User: What is the target? Here are the sequences.

Target: MRATCQKCNAAYMRGYLSTMRKTRPAKAILERAKQRARRQGIPYSLRRQDIVLPTRCPVLGLPLIVGEARSDASPSLDRIDPAKGYQPGNVRVICDQANRLKGNRSLGEVLRLSQAGPRCRRSAYAAVAAYMEREALLVEVKQKAAREISPNNPWAVVAEFLERKFREFPIKSNK

Starting binder: MVAEEYKEFLDEKSGGDYDPDDPRNKAAAEMVEEIVDAAYAGVDDDDPEAIAKRRKALRDKLRSL

Modelled complex:
């Protein structure tokens, strides 16, 4: 039950602060991306509704840790197509470690590192490559959807379904 | 399972007007399964070259539709 006229007792303040903490991680992610965009001259048009925090990094599968000092598990914002800006449909919330492993590398560079790079990082680079490849397939679906004009555009629905499904780390069914 | 999950999602988005016999709906549902299968193969890579080849084939197929 929410009070609309007064924030004067401890119960109301705890509920209010808890609600703000639930929304603060997304705001913090966007502020960090906006500052990076300014420093690098990258276009920025994101709003809070344009991102959804997953429970685990969709690249590496580690649980995201919010509201603490930054670590490998802290959420960060990836630009799926680095030729585009921080814009709706071109971003994904991933862990800080995955973002650093991807960097500005091409898929070819990441694949090479997964095969012949430092042994301790090969599986992580393989996970980054897998992420980049599935996001590339989603881009193709979005392009096909954009060419379809029908009001019941099945490819637009496919794109929406995949966008939601790829927010979380992929888990093989029925192991 | 993914096909069932997608069909429920499509029915929800259409408000019940989904026509399962429309060839484009069938093609889209089949493609969803192929895309998700490819995405999950990359999680536990058995053969990276085979997985990359399959993903390229899927991209080419999608462009041809």
């Amino acid at each position: 039950m929410r009070a609309t006229c007064q924030k004067c007792n401890a119960a109301y303040m705890r509920g209010y602060l808890s609600t703000m903490r639930k929304t603060r991680p997304a705001k913090a992610i966007l502020e960090r991306a906006k500052q990076r965009a300014r420093r690098q001259g990258i276009p920025y048009s994101l709003r809070r509704q344009d991102i959804v925090l997953p429970t685990r990094c969709p690249v590496l599968g580690l649980p995201l840790i919010v509201g603490e000092a930054r670590s490998d598990a802290s959420p960060s914002l990836d630009r799926i197509d680095p030729a585009k800006g921080y814009q709706p449909g071109n971003v994904r919330v991933i862990c800080d470690q995955a973002n650093r492993l991807k960097g500005n590398r091409s898929l070819g560079e990441v694949l090479r590192l997964s095969q012949a790079g430092p042994r301790c990082r090969r599986s992580a680079y393989a996970a980054v490559a897998a992420y980049m490849e599935r996001e590339a397939l989603l881009v193709e679906v979005k392009q096909k959807a954009a060419r379809e004009i029908s009001p019941n555009n099945p490819w637009a629905v496919v794109a929406e379904f995949l966008e939601r499904k790829f927010r979380e780390f992929p888990i093989k069914s029925n192991k | 399972m993914v096909a069932e999950e997608y069909k429920e999602f499509l029915d929800e988005k259409s408000g019940g007007d989904y026509d399962p016999d429309d060839p484009r709906n069938k093609a889209a549902a089949e493609m969803v399964e192929e895309i998700v299968d490819a995405a999950y193969a990359g999680v536990d890579d058995d053969d990276p070259e085979a997985i990359a080849k399959r993903r390229k084939a899927l991209r080419d197929k999608l462009r041809s539709l």

Advisor: It is an HNH endonuclease from Brevundimonas, possibly just one domain of it. The structures and all changes in binding described here come from computation, not measurement.

User: Where does the binder sit?

Advisor: This 65-residue minibinder lays three helices against a largely helical site. Hydrophobic target residues, including Leu137, Trp155, Val157, Phe161 and Phe166, lie among charged ones such as Glu140, Glu148, Glu160 and Lys165. Every residue numbered above 100 belongs to the target, and every swap is in the binder.

User: What happens with isoleucine 35 to lysine?

Advisor: Predicted binding is far weaker. Ile35, in helix 2, nestles against the target's Leu137, Leu162 and Phe166, and with lysine the complex can no longer be modelled reliably. Burying a charge in that oily patch is probably too costly.

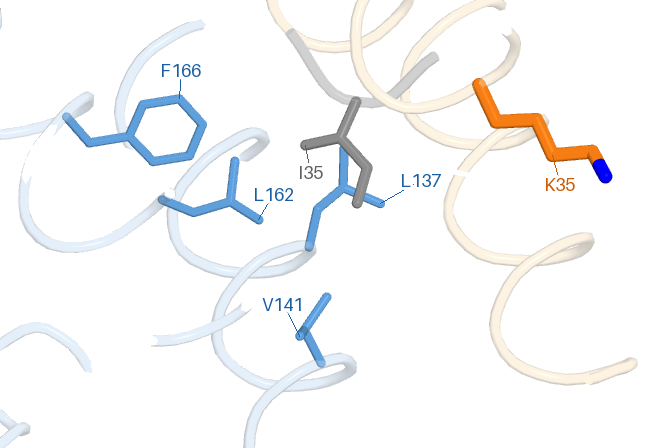
Isoleucine 35 to lysine, overlaid on the earlier pose near Leu137, Leu162 and Phe166, with the old side chain gray, the new one orange and target residues blue. Here and below, any dashes link polar atoms that lie close in one sampled model; a bond that most other predictions lack is treated as absent in the text.

User: And aspartate 45 to arginine?

Advisor: This swap is expected to help, making this the best design so far. Neither side chain at this loop position keeps a lasting hold on the target. Elsewhere, binder Arg59 meets Glu140 and Leu62 meets Lys144, while Phe9 leaves Arg164. The benefit may be indirect, and the contacts don't establish its cause.

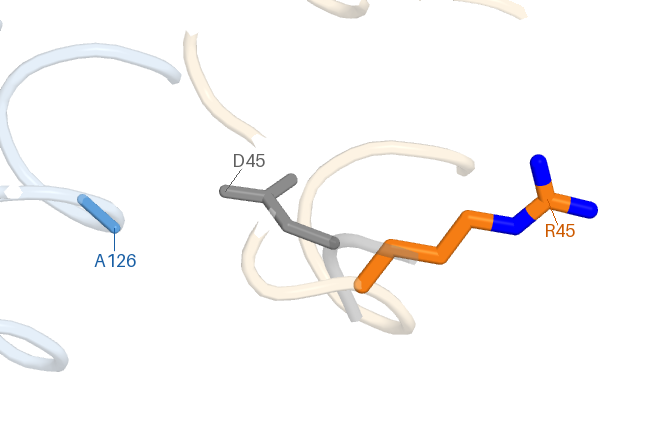
Aspartate 45 to arginine, with the target's Ala126.

User: Keeping Arg45, what about arginine 24 to glutamate?

Advisor: Predicted affinity falls. Arg24, in helix 2, forms a salt bridge with the target's Glu148. Glutamate touches Pro154 and hydrogen-bonds to Trp155, but it also brings a negative charge close to Glu148. Trading attraction for repulsion probably outweighs the new contacts.

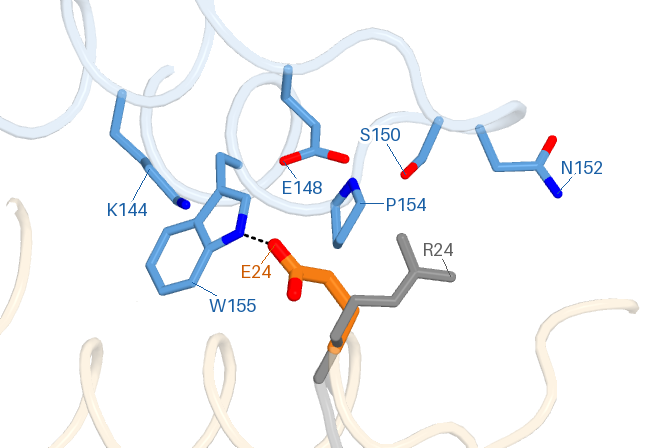
Arginine 24 to glutamate, near the target's Glu148, Pro154 and Trp155.

User: How does isoleucine 51 to methionine do?

Advisor: Predicted binding is about the same. Neither residue at this helix 3 position engages the target consistently, so Ile51 stays.

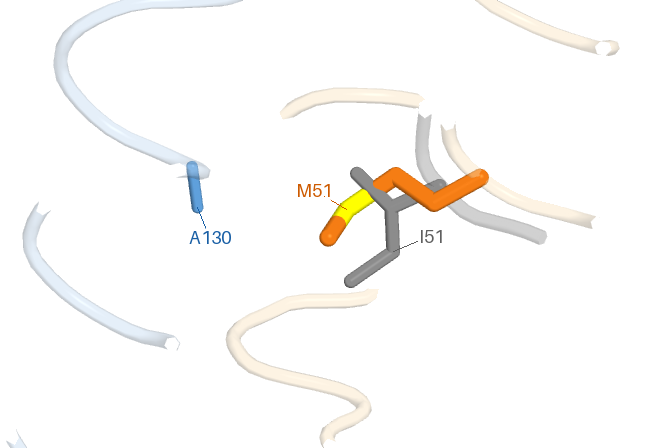
Isoleucine 51 to methionine, with the target's Ala130.

User: What about isoleucine 35 to valine?

Advisor: It is expected to make little difference, and is not kept. Valine is smaller but still reaches the target's Leu137, Leu162 and Phe166. Set beside lysine, this suggests that hydrophobic character matters more here than exact size. Elsewhere, binder Arg24 and Asp44 lose their salt bridges without an evident net cost.

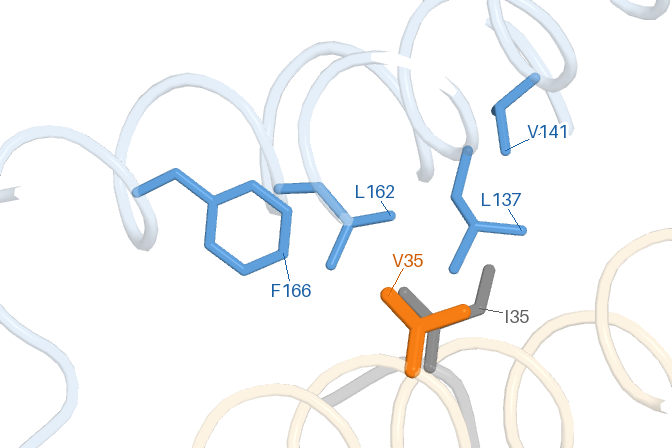
Isoleucine 35 to valine, among the target's Leu137, Val141, Leu162 and Phe166.

User: And glutamate 5 to asparagine?

Advisor: Predicted affinity holds about level. Glu5, in helix 1, rests on the target's Phe161 and pairs with Lys165, whereas asparagine only grazes Phe161. That salt bridge seems dispensable, perhaps because water competes for surface charges. With nothing gained, Glu5 remains.

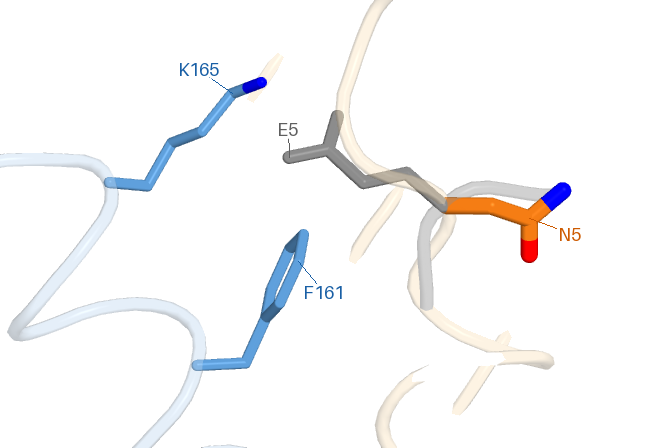
Glutamate 5 to asparagine, beside the target's Phe161 and Lys165.

User: What does arginine 24 to alanine do?

Advisor: The design is predicted to bind more weakly. Alanine gives up the salt bridge to the target's Glu148 and merely brushes Pro154, while binder Ala28 loses Trp155 and Leu62 loses Lys144. Alanine brings no repelling charge, so arginine itself seems to contribute, perhaps by steadying this part of the interface.

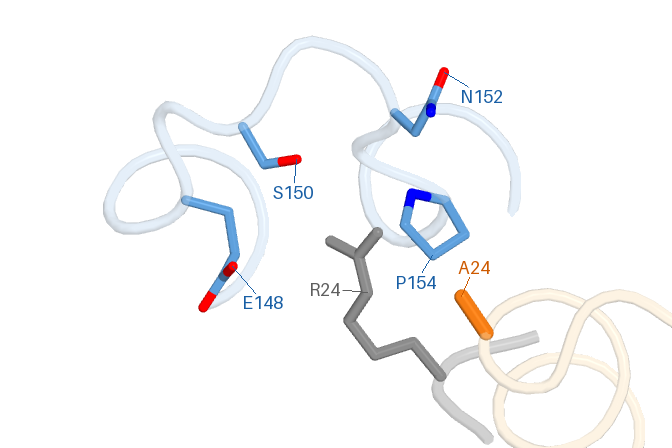
Arginine 24 to alanine, near the target's Glu148 and Pro154.

User: How about methionine 31 to isoleucine?

Advisor: Predicted binding is essentially unchanged. Both side chains lean from helix 2 onto the target's Trp155, whose broad ring seems content with either hydrophobic shape. Met31 stays.

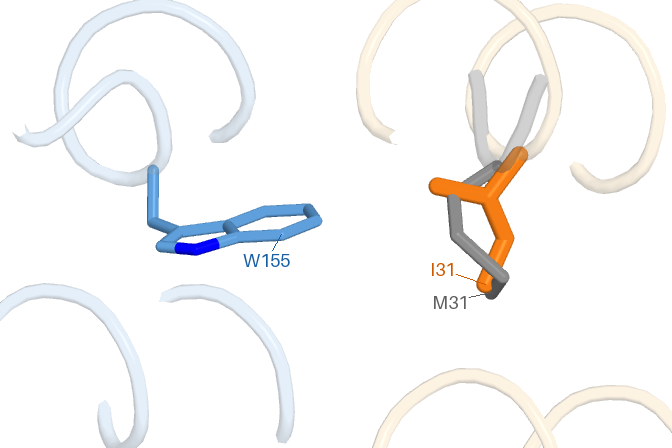
Methionine 31 to isoleucine, against the target's Trp155.

User: And phenylalanine 9 to asparagine?

Advisor: This is predicted to destabilize the complex severely. Phe9, in helix 1, covers the target's Val157, Glu160 and Phe161, and with asparagine no dependable binding arrangement emerges. A small polar amide probably cannot replace the ring's broad nonpolar surface.

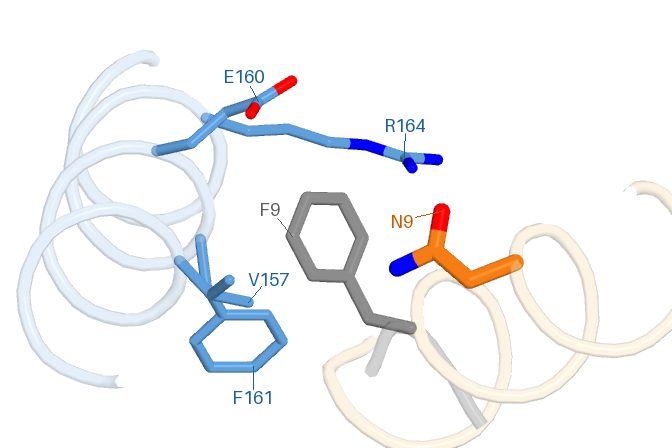
Phenylalanine 9 to asparagine, overlaid on the earlier pose near the target's Val157, Glu160, Phe161 and Arg164.

User: What happens with glutamate 49 to methionine?

Advisor: Predicted affinity rises. Glu49, in helix 3, only skims the target's Gln115, while methionine settles against both Gln115 and Leu111. A flexible, uncharged chain likely suits the leucine better than a carboxylate does, extending the interface. Binder Phe9 also regains Arg164. With Arg45 and Met49, this is now the best design so far.

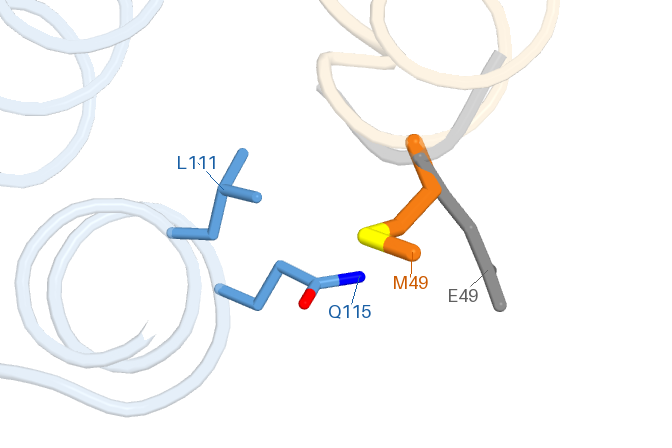
Glutamate 49 to methionine, with the target's Leu111 and Gln115.

User: On that design, what does arginine 24 to glutamate do?

Advisor: It is expected to hurt badly. Here Arg24 both pairs with the target's Glu148 and lies against Pro154, and glutamate keeps only a faint touch on the proline. Binder Leu10 loses Val157, Ile35 loses Phe166, and Tyr40 shifts from Lys172 toward Arg134, Lys165 and Phe166. Losing arginine may unsettle the wider fit.

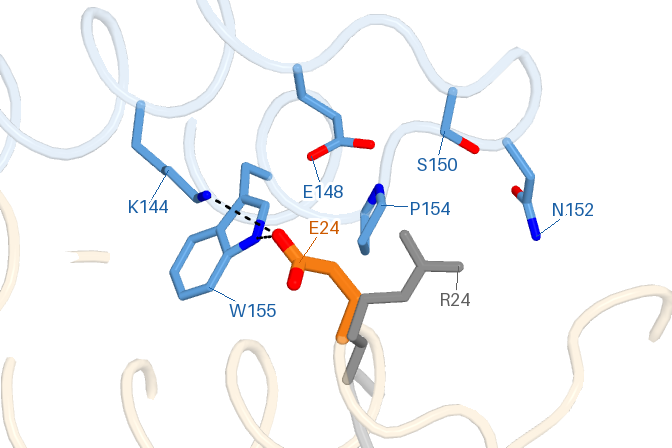
Arginine 24 to glutamate in the Met49 design, near the target's Glu148 and Pro154.

User: And isoleucine 51 to methionine, with Met49 present?

Advisor: Predicted binding is much weaker this time. Either residue makes only glancing contact with the target's Glu133, which doesn't explain the drop. Farther off, binder Tyr40 shifts in the same way, Ile35 loses Phe166, and Leu62 loses its backbone hydrogen bond to Lys144. A swap that looks harmless in one design can be costly in another.

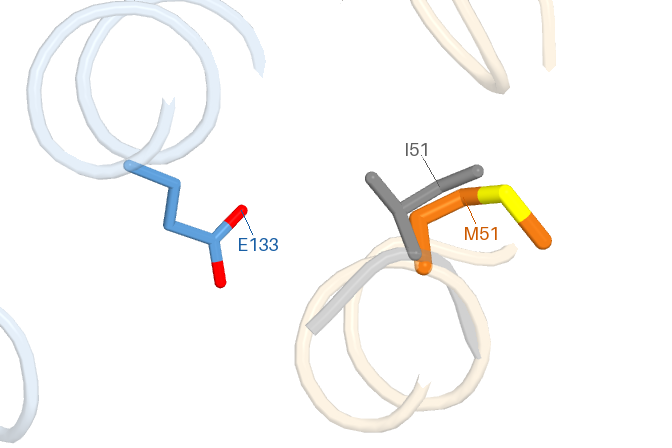
Isoleucine 51 to methionine in the Met49 design, with the target's Glu133.

User: What about aspartate 60 to glutamate?

Advisor: Predicted affinity falls sharply. The charge is the same, and neither side chain at this helix 3 position has a persistent partner on the target. The contacts offer no explanation.

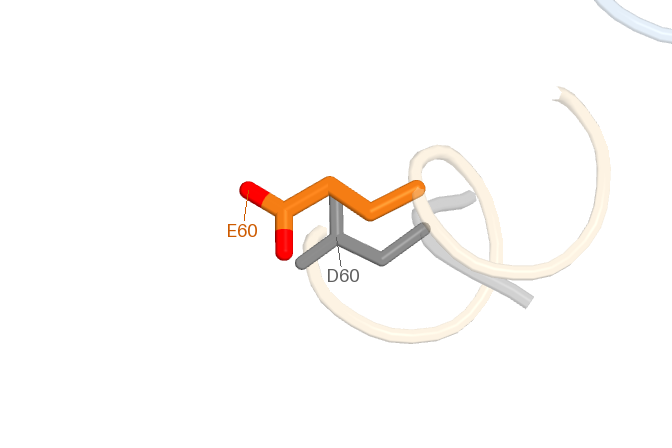
Aspartate 60 to glutamate, with no target residue close enough to draw.

User: How does leucine 62 to methionine fare?

Advisor: The swap is predicted to destabilize the complex. Leu62, near the end of helix 3, fits among the target's Glu140, Val141, Lys144 and Trp155. Methionine keeps Glu140, Val141 and the backbone hydrogen bond to Lys144, but stops nestling against Lys144 and Trp155. Leucine's branched shape probably fills this space better. Binder Arg55 and Arg63 also lose salt bridges, though Arg59 gains one.

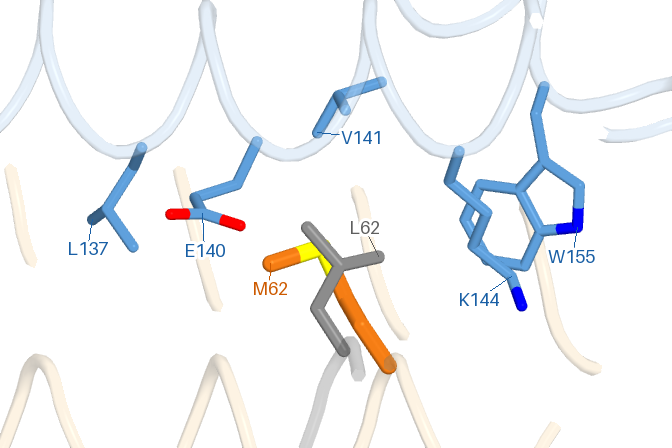
Leucine 62 to methionine, among the target's Glu140, Val141, Lys144 and Trp155.

User: And proline 48 to histidine?

Advisor: This design is predicted to bind far more weakly. Pro48, in helix 3, sits against the target's Ala126, and histidine finds no regular partner. Binder Ala28 loses Trp155, Ile35 loses Phe166, and Leu62 loses its hydrogen bond to Lys144. Proline's compact, rigid ring may help position the helix.

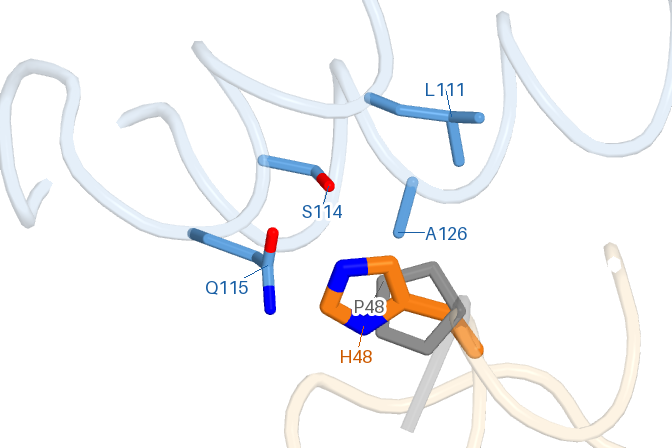
Proline 48 to histidine, near the target's Leu111, Gln115 and Ala126.

User: What does phenylalanine 9 to tyrosine do?

Advisor: Predicted binding is weaker. Tyrosine keeps the contacts with the target's Val157, Glu160, Phe161 and Arg164, and adds a hydrogen bond to Glu160. That bond may not repay the cost of stripping water from the hydroxyl. As with asparagine, added polarity seems unwelcome here, though keeping the ring costs less.

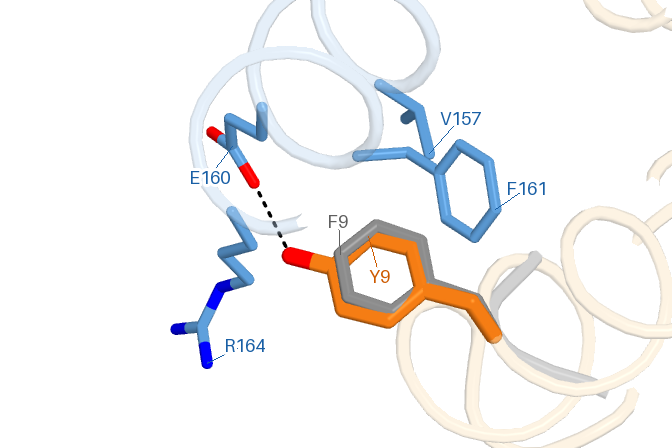
Phenylalanine 9 to tyrosine, beside the target's Val157, Glu160, Phe161 and Arg164.

User: And alanine 28 to leucine?

Advisor: It is expected to hurt. Both residues reach from helix 2 to the target's Pro154 and Trp155, so the added bulk finds no new partner. Meanwhile binder Leu10 loses Val157, and Ile35 loses Leu137 and Phe166. The larger side chain may prop the surfaces apart.

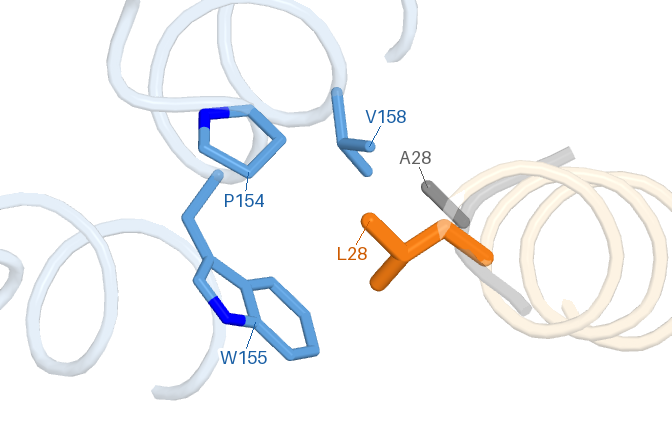
Alanine 28 to leucine, near the target's Pro154, Trp155 and Val158.

User: Which design comes out best overall?

Advisor: The one combining aspartate 45 to arginine with glutamate 49 to methionine. It is predicted to bind more tightly than the starting binder, and its interface is modelled with confidence.

Final binder: MVAEEYKEFLDEKSGGDYDPDDPRNKAAAEMVEEIVDAAYAGVDRDDPMAIAKRRKALRDKLRSL

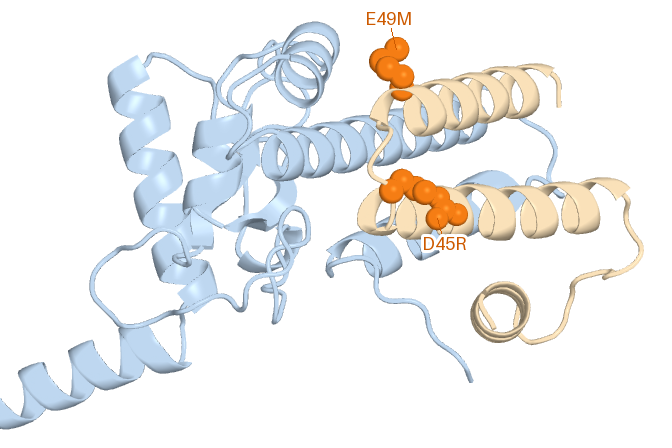
The final complex, with the target pale blue, the binder pale orange and the side chains that differ from the start as orange spheres.

User: So what does this target want from a binder?

Advisor: The predictions favor a close hydrophobic fit across the helices. That means phenylalanine at binder position 9 against the target's Val157 and Phe161, isoleucine or valine at 35 against Leu137, Leu162 and Phe166, and leucine at 62 beside Val141 and Trp155. Also at Trp155, they favor a small alanine at 28 and accept methionine or isoleucine at 31.

Around that core, they favor arginine at 24 facing Glu148, proline at 48 against Ala126, and methionine at 49 reaching Leu111. Arginine at 45 is preferred for unclear reasons, while the salt bridge from position 5 appears optional.

They disfavor charge at 35, polar groups at 9, extra bulk at 28 and giving up Arg24. They also favor leaving Ile51 and Asp60 alone, since even conservative swaps with little or no target contact can weaken predicted binding.